# Reshaping an antibody interface against a DUF3842 family protein

The target is a bacterial protein of the DUF3842 family. The site centers on a helix near its C-terminus and the loop leading into it, flanked by an N-terminal helix.

Target sequence: MKIAVIDGQGGGVGKAIVQALKPHLAEIDELLALGTNATATVTMLKSGASIGATGENAIIYNASRVDIIAGPIGIIIANALYGEISPKIASAVAESSATKVLIPIDRCRLIIPGASSRTLQTNIKDAVEQIIALMSEGSS

Starting antibody Fv: VH: QITLKESGPTLVKPTQTLTLTCTFSGFSLSTSGVDVSWIRQPPGKALEWLASIWYRDVKTYNPSLKSRLTVTKDTSKNQVVLTMTNMDPVDTATYYCARADDSYFAYWGQGTLVTVSS VL: DIQMTQSPSSLSTSVGDRVTITCRASQDIGKDLAWYQQKPGKAPKLLIYDATKLQSGVASRFSGSGSGTDFTFTISSLQPEDVATYFCQQSFSVLTTFGQGTKLEIK

Computed backbone of the complex, before any changes:
Amino acid sequence: MKIAVIDGQGGGVGKAIVQALKPHLAEIDELLALGTNATATVTMLKSGASIGATGENAIIYNASRVDIIAGPIGIIIANALYGEISPKIASAVAESSATKVLIPIDRCRLIIPGASSRTLQTNIKDAVEQIIALMSEGSS
Amino acid sequence: QITLKESGPTLVKPTQTLTLTCTFSGFSLSTSGVDVSWIRQPPGKALEWLASIWYRDVKTYNPSLKSRLTVTKDTSKNQVVLTMTNMDPVDTATYYCARADDSYFAYWGQGTLVTVSS
Amino acid sequence: DIQMTQSPSSLSTSVGDRVTITCRASQDIGKDLAWYQQKPGKAPKLLIYDATKLQSGVASRFSGSGSGTDFTFTISSLQPEDVATYFCQQSFSVLTTFGQGTKLEIK
Repeated sequence: MKIAVIDGQGGGVGKAIVQALKPHLAEIDELLALGTNATATVTMLKSGASIGATGENAIIYNASRVDIIAGPIGIIIANALYGEISPKIASAVAESSATKVLIPIDRCRLIIPGASSRTLQTNIKDAVEQIIALMSEGSS
Repeated sequence: QITLKESGPTLVKPTQTLTLTCTFSGFSLSTSGVDVSWIRQPPGKALEWLASIWYRDVKTYNPSLKSRLTVTKDTSKNQVVLTMTNMDPVDTATYYCARADDSYFAYWGQGTLVTVSS
Repeated sequence: DIQMTQSPSSLSTSVGDRVTITCRASQDIGKDLAWYQQKPGKAPKLLIYDATKLQSGVASRFSGSGSGTDFTFTISSLQPEDVATYFCQQSFSVLTTFGQGTKLEIK
């Protein structure tokens, strides 16, 4: 399985996903850290991502070349993360055939009826659990 | 009725490895959304979160203690096990296991005091 | 790490008084905060979750308010059984952290 974690700003959500997910990856699995800026990329790399790349072109290039994309829900929203998510990034991520595991953040001004209103910690935990479930389905 | 109970040694010598077992009932670690944590409290001091283990065996550790901690679960025995290496007198504390709901700890064991001294 | 700072560290007041304890987070944590009560020799008891919501079976004299970085825990009329240490906990980060506690005593 090839997993891309995409984040911007300080890379906090991406860090949490990488940190929790890394111990459960097999040697053949790849964990790509894709930051909109270098701080986000380095933060995710330091938490155990296999490879990191930064910038719009890196995200667009890799978004179609992975099985799973994870990160804050803003990565599919044009101009989210204080403008760090360009319209091209949002399009590339949304159009990807990868399964998207996206974490709602209070700052997105987004209401999704039926979505649970839980702590950010719980949402990150659920996202990581879902990713692991997807990896297990692919191997069985 | 959800219950948790800590068990293990109450006295450990410096440099030894502590192994604590949390035995629980009234819920299953195989159930989606179950999250069990280890939390300690030195006498008269603040609570310190040590480690958590989630439904699909996802583990998180306090970064300041990560190299010394291992958490595992055994769903057939309804147990969660904490291992902490290289114990030191500053690690003397009451050790709790607790279940979180939405990352808030509604269910706690009674705690077990572990004293680290020569 | 998200640091949780409580004020005051200790408080001595009379039965029937209004008690106020504050908790400050080192960053915006929305409403992802809980308050606990701990009596000597006992495990913590969850009183308030999501900053303002009362846990089942908890007396209505306990309440919580605030969001973002500044949170307040209130006992509207102190009772003798409320002698305990109180502390907050953030549930925003996967690295759970607690406040250092506020020891509440009766004069």

Residues are numbered sequentially along each chain, not by an antibody scheme. Initially, CDR-H3 and CDR-L3 meet target Thr119 through Thr122, while CDR-H2 lies farther along the helix, around target Glu129. All structures and outcomes here are a model's predictions, not laboratory measurements. Each mutant is built from the running best and compared with it.

## 1. Light-chain F92I

Predicted affinity is far lower with light-chain F92I. In CDR-L3, Phe92 rests against target Leu120 and forms a backbone hydrogen bond with target Gln121. The mutant cannot be placed reliably, so its contacts are unknown. Isoleucine is also hydrophobic, but its branched shape may be a poor replacement for a flat ring. The starting design remains the running best.

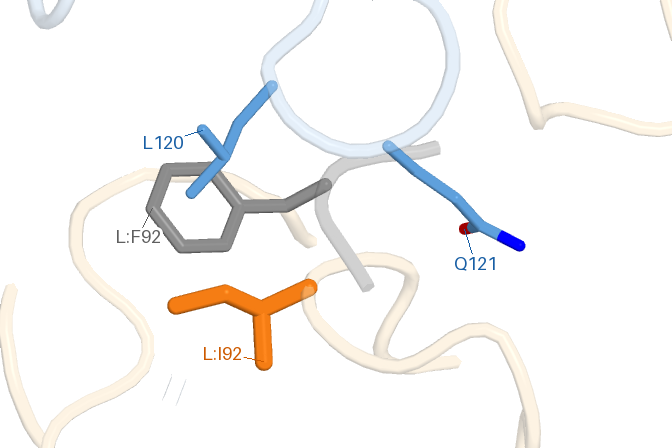
Light-chain F92I is shown with the old side chain in gray, the new one in orange, and target Leu120 and Gln121 in blue. In every panel, a dashed line is a polar contact in that particular model; the discussion ignores those that don't recur across predictions.

## 2. Light-chain S91A

Light-chain S91A is predicted to be beneficial. Like serine, alanine at this CDR-L3 position touches target Thr119 and bonds backbone to backbone with target Gln121, so the contacts do not explain the gain. One possibility is that it avoids the cost of burying a hydroxyl without a partner. This mutant becomes the running best.

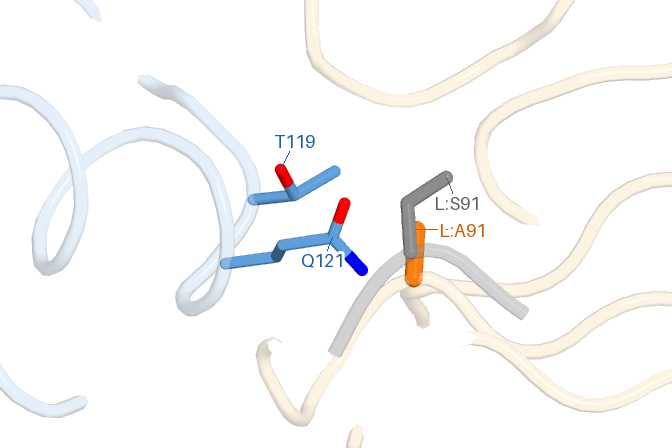
Light-chain S91A sits beside target Thr119 and Gln121.

## 3. Heavy-chain G33R + light-chain F92I

Heavy-chain G33R + light-chain F92I comes out behind in the prediction. Gly33 in CDR-H1 has no consistent partner, whereas arginine forms salt bridges with target Asp126 and Glu129. Light-chain Ile92 retains the contacts with target Leu120 and Gln121.

Elsewhere, heavy-chain Asp35 gains packing against target Lys125, but heavy-chain Tyr55 and Val58 lose theirs against target Glu129, as does light-chain Val94 against target Ile124. New salt bridges thus do not guarantee a better design. The setback is milder than for F92I alone, but the background also differs, so arginine cannot be credited. Neither substitution is kept.

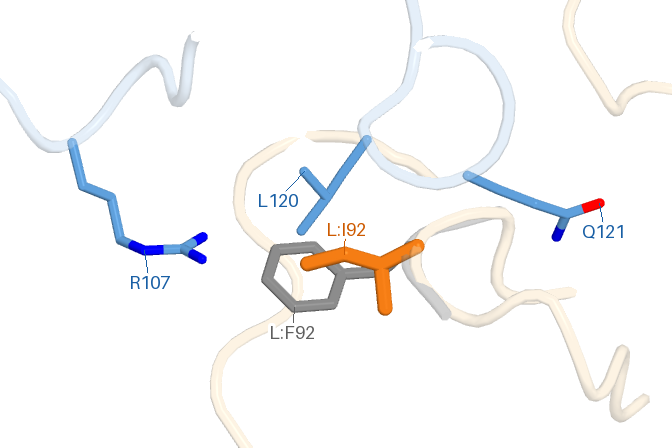
Light-chain F92I appears with target Arg107, Leu120 and Gln121.

## 4. Heavy-chain D102S

Heavy-chain D102S is predicted to be neutral. Asp102 in CDR-H3 lies against target Arg118 and Thr119 and hydrogen-bonds to Thr119 and Thr122. Serine only grazes those threonines. Its heavy-chain neighbor Ser103 gains packing against target Thr119 but loses a backbone hydrogen bond to Thr122. Aspartate's bonds may only just repay the cost of stripping water from its charge. The running best keeps Asp102.

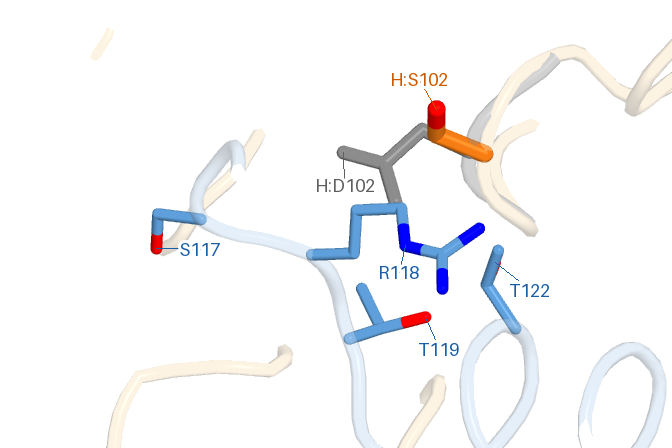
Heavy-chain D102S is drawn with target Ser117, Arg118, Thr119 and Thr122.

## 5. Heavy-chain D35W + D102T

Heavy-chain D35W + D102T is expected to reduce affinity sharply. Asp35 in CDR-H1 forms a salt bridge with target Lys125, and heavy-chain Asp102 bonds to target Thr119 and Thr122. With both replaced, no dependable binding geometry emerges. Because position 102 tolerates serine, suspicion falls on the bulky, uncharged tryptophan, although threonine could contribute. The pair is discarded.

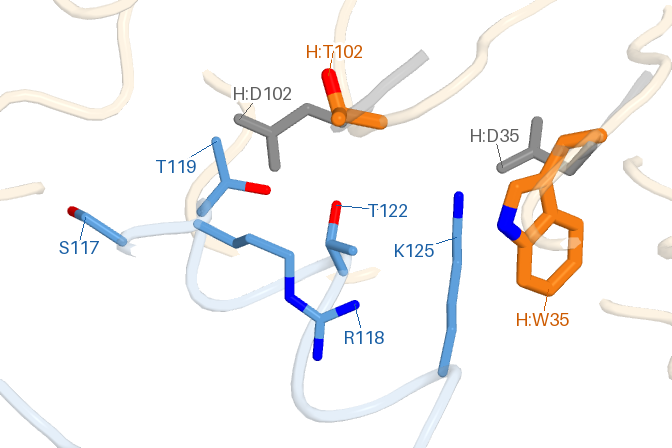
Heavy-chain D35W + D102T is laid onto the earlier design's pose, near target Arg118, Thr119, Thr122 and Lys125.

## 6. Light-chain D50E

Light-chain D50E leaves predicted affinity about the same. Asp50 in CDR-L2 brushes target Thr119, and the longer glutamate makes similarly faint contact with target Ser117. Keeping the charge at such a peripheral position plausibly changes little. Asp50 stays.

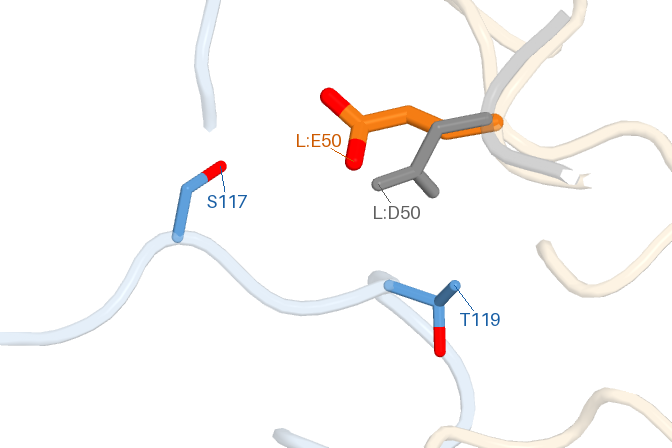
Light-chain D50E is shown near target Ser117 and Thr119.

## 7. Heavy-chain S103D

Heavy-chain S103D is predicted to be strongly deleterious. Ser103 in CDR-H3 hydrogen-bonds to target Thr119, Gln121 and Thr122, while the mutant's position on the target is uncertain. A serine hydroxyl both donates and accepts hydrogen bonds. Aspartate's larger, charged side chain only accepts them, which probably suits this network poorly. Serine is retained.

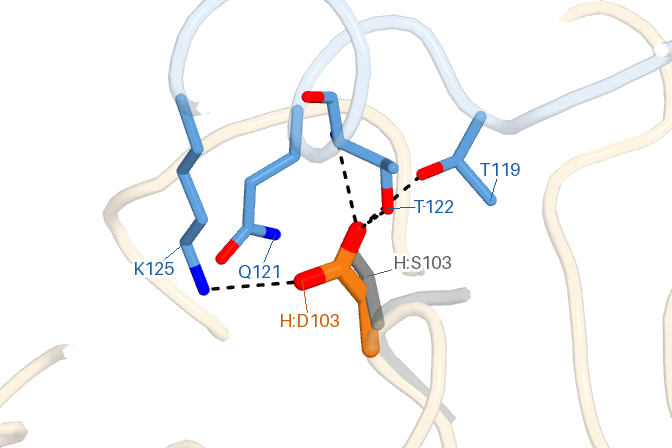
Heavy-chain S103D appears among target Thr119, Gln121, Thr122 and Lys125.

## 8. Heavy-chain Y55K + light-chain A91F

Heavy-chain Y55K + light-chain A91F falls far behind in the prediction. Tyr55 in CDR-H2 hydrogen-bonds to target Asp126 and leans on Glu129, while light-chain Ala91 fits against target Thr119. The model finds no convincing arrangement for the mutant. Lysine might seem a match for the acidic patch, but losing the tyrosine ring, crowding position 91, or both may outweigh that attraction. Neither change is carried forward.

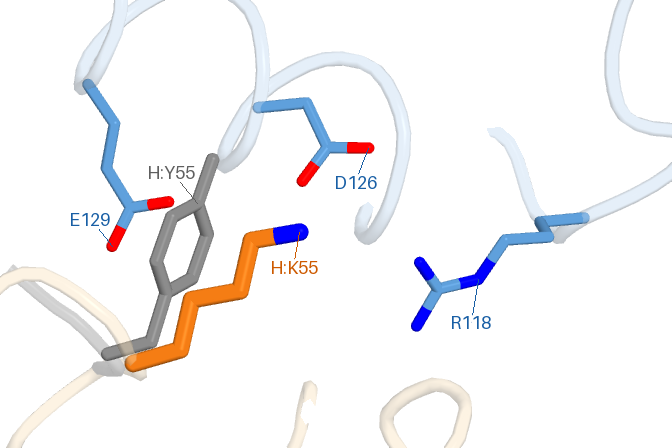
Heavy-chain Y55K is drawn with target Arg118, Asp126 and Glu129.

## 9. Heavy-chain S32H + Y55W

Heavy-chain S32H + Y55W is expected to enhance affinity. Ser32 in CDR-H1 makes no lasting contact, but histidine hydrogen-bonds to target Asp126, the former partner of heavy-chain Tyr55. Tryptophan spreads across target Lys125, Asp126 and Glu129 and hydrogen-bonds to Glu129. Light-chain Ser93 also gains a hydrogen bond to target Gln19.

Charged side chains have nonpolar stems, and a broad indole may suit this helix by covering them while offering a hydrogen bond donor. Neither substitution is tested alone, so the credit belongs to the pair. Both join light-chain S91A in the running best.

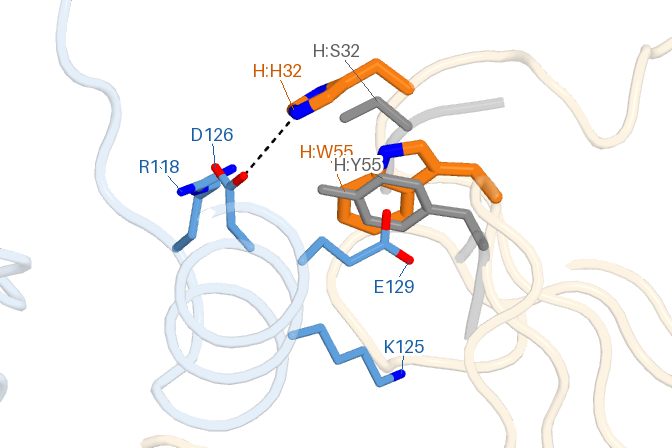
Heavy-chain S32H + Y55W is shown with target Arg118, Lys125, Asp126 and Glu129.

## 10. Light-chain A91I

With light-chain A91I, predicted affinity is much lower. Isoleucine still touches target Thr119 and hydrogen-bonds to Gln121, but its surroundings suffer. Light-chain Asp32 loses its contacts with target Thr119 and Leu120, and heavy-chain Ser103 loses a backbone hydrogen bond to target Thr122. The larger side chain probably wedges this close-fitting region apart. Ala91 is kept.

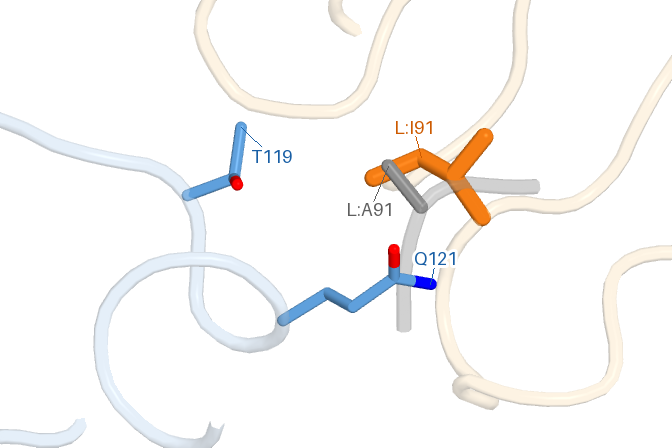
Light-chain A91I lies next to target Thr119 and Gln121.

## 11. Heavy-chain K59Q + light-chain A91W

Heavy-chain K59Q + light-chain A91W is predicted to be very harmful. In CDR-H2, glutamine preserves lysine's backbone hydrogen bond to target His24. Light-chain Trp91 presses on target Thr119 and Gln121 but lacks alanine's backbone bond to Gln121. Heavy-chain Asp102 also loses packing against target Arg118 and some bonding to Thr119. Bulk at position 91 is the likelier cause, given A91I, though K59Q is not tested separately. The running best is unchanged.

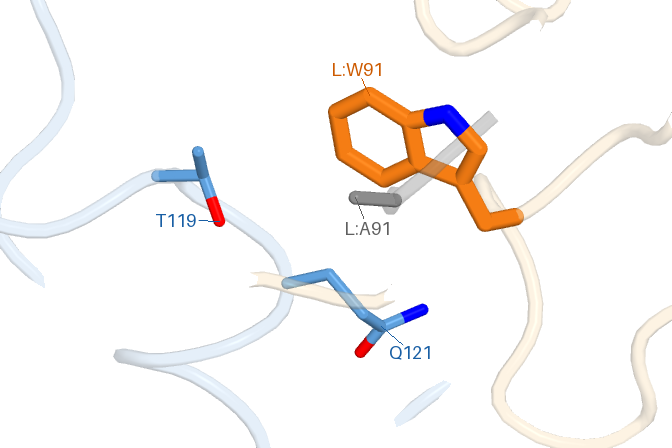
Light-chain A91W is pictured with target Thr119 and Gln121.

## 12. Light-chain V94F

Light-chain V94F is expected to reduce affinity greatly. Val94 in CDR-L3 nestles against target Ala20, Gln121 and Ile124, and phenylalanine additionally reaches Ala16 and Lys125. However, light-chain Ser93 and Leu95 lose their contacts with target Gln19, and heavy-chain His32 loses its bond to target Asp126. The ring seems to make room for itself at the expense of the wider fit. Valine stays.

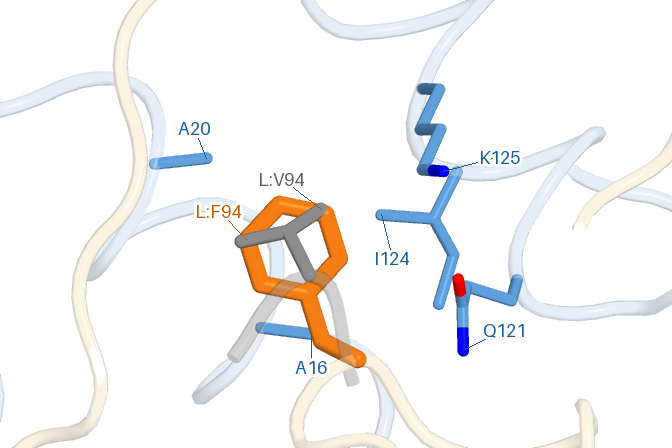
Light-chain V94F sits among target Ala16, Ala20, Gln121, Ile124 and Lys125.

## 13. Heavy-chain S103D

Heavy-chain S103D, now in the background carrying S32H + Y55W, comes out far behind in the prediction. This time the contacts can be read: aspartate forms a salt bridge with target Lys125 in place of serine's bonds to target Thr119, Gln121 and Thr122. Heavy-chain Asp102 also loses contacts with target Arg118 and Thr119. The charge pair apparently cannot replace that network, and Ser103 remains.

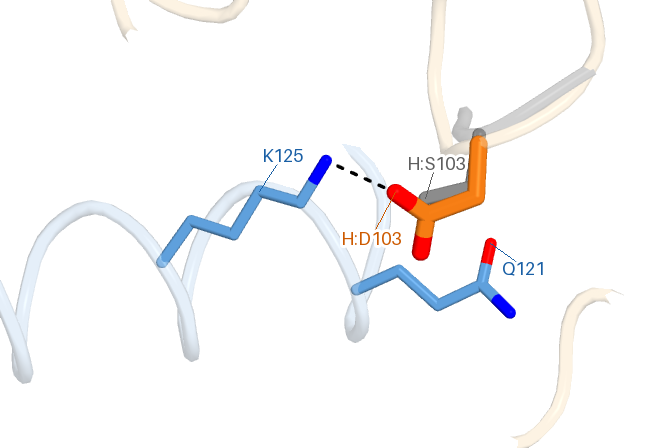
Heavy-chain S103D is shown near target Gln121 and Lys125, with the old binder laid onto the new pose.

## 14. Heavy-chain R56D

Heavy-chain R56D lowers predicted affinity steeply. Arg56 in CDR-H2 lies along target Glu129 and hydrogen-bonds to it through its own backbone. The mutant yields no trustworthy complex, but repulsion between aspartate and target Glu129 is a reasonable explanation. Arg56 is retained.

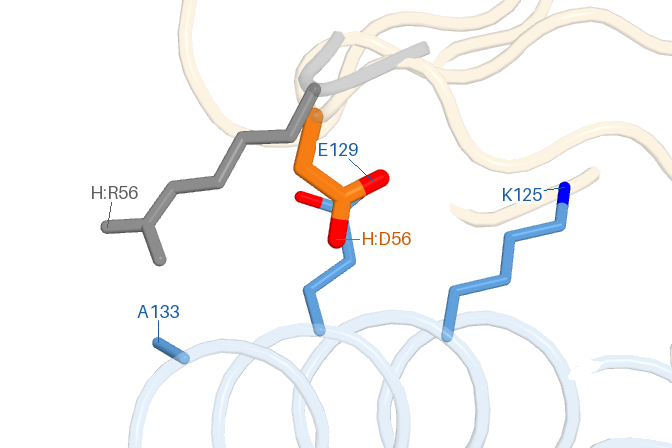
Heavy-chain R56D is laid onto the earlier design's pose, beside target Lys125, Glu129 and Ala133.

## The resulting design

The best design overall combines light-chain S91A with heavy-chain S32H + Y55W. It comes out far ahead of the start in the prediction, and its interface is modeled with confidence.

Final sequence: VH: QITLKESGPTLVKPTQTLTLTCTFSGFSLSTHGVDVSWIRQPPGKALEWLASIWWRDVKTYNPSLKSRLTVTKDTSKNQVVLTMTNMDPVDTATYYCARADDSYFAYWGQGTLVTVSS VL: DIQMTQSPSSLSTSVGDRVTITCRASQDIGKDLAWYQQKPGKAPKLLIYDATKLQSGVASRFSGSGSGTDFTFTISSLQPEDVATYFCQQAFSVLTTFGQGTKLEIK

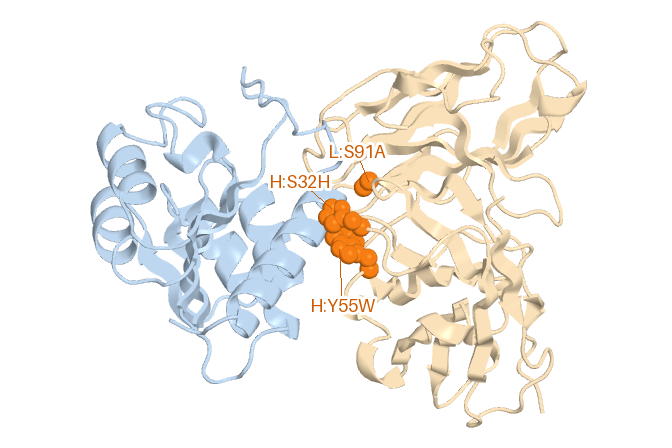
The whole final complex shows the target in pale blue and the binder in pale orange, with side chains that differ from the start as orange spheres.

## What this target wants from a binder

Around target Thr119 to Thr122, the predictions favor a close fit with intact hydrogen bonds. That means a small alanine at light-chain 91, an aromatic phenylalanine at light-chain 92 against target Leu120, and a small, neutral serine at heavy-chain 103. Nearby, a compact valine at light-chain 94 suits target Ala20 and Ile124. Heavy-chain 102 tolerates serine, and light-chain 50 tolerates glutamate.

Along target Lys125 to Glu129, the predictions favor heavy-chain His32 and Trp55 together, supplying hydrogen bonds and a broad ring. They also support keeping complementary charges, with heavy-chain Arg56 by target Glu129 and, less directly, heavy-chain Asp35 by target Lys125.

They disfavor bulk at light-chain 91 or 94, isoleucine at light-chain 92, and aspartate at heavy-chain 56 or 103. Above all, they argue against gaining a new contact at the cost of the network around it.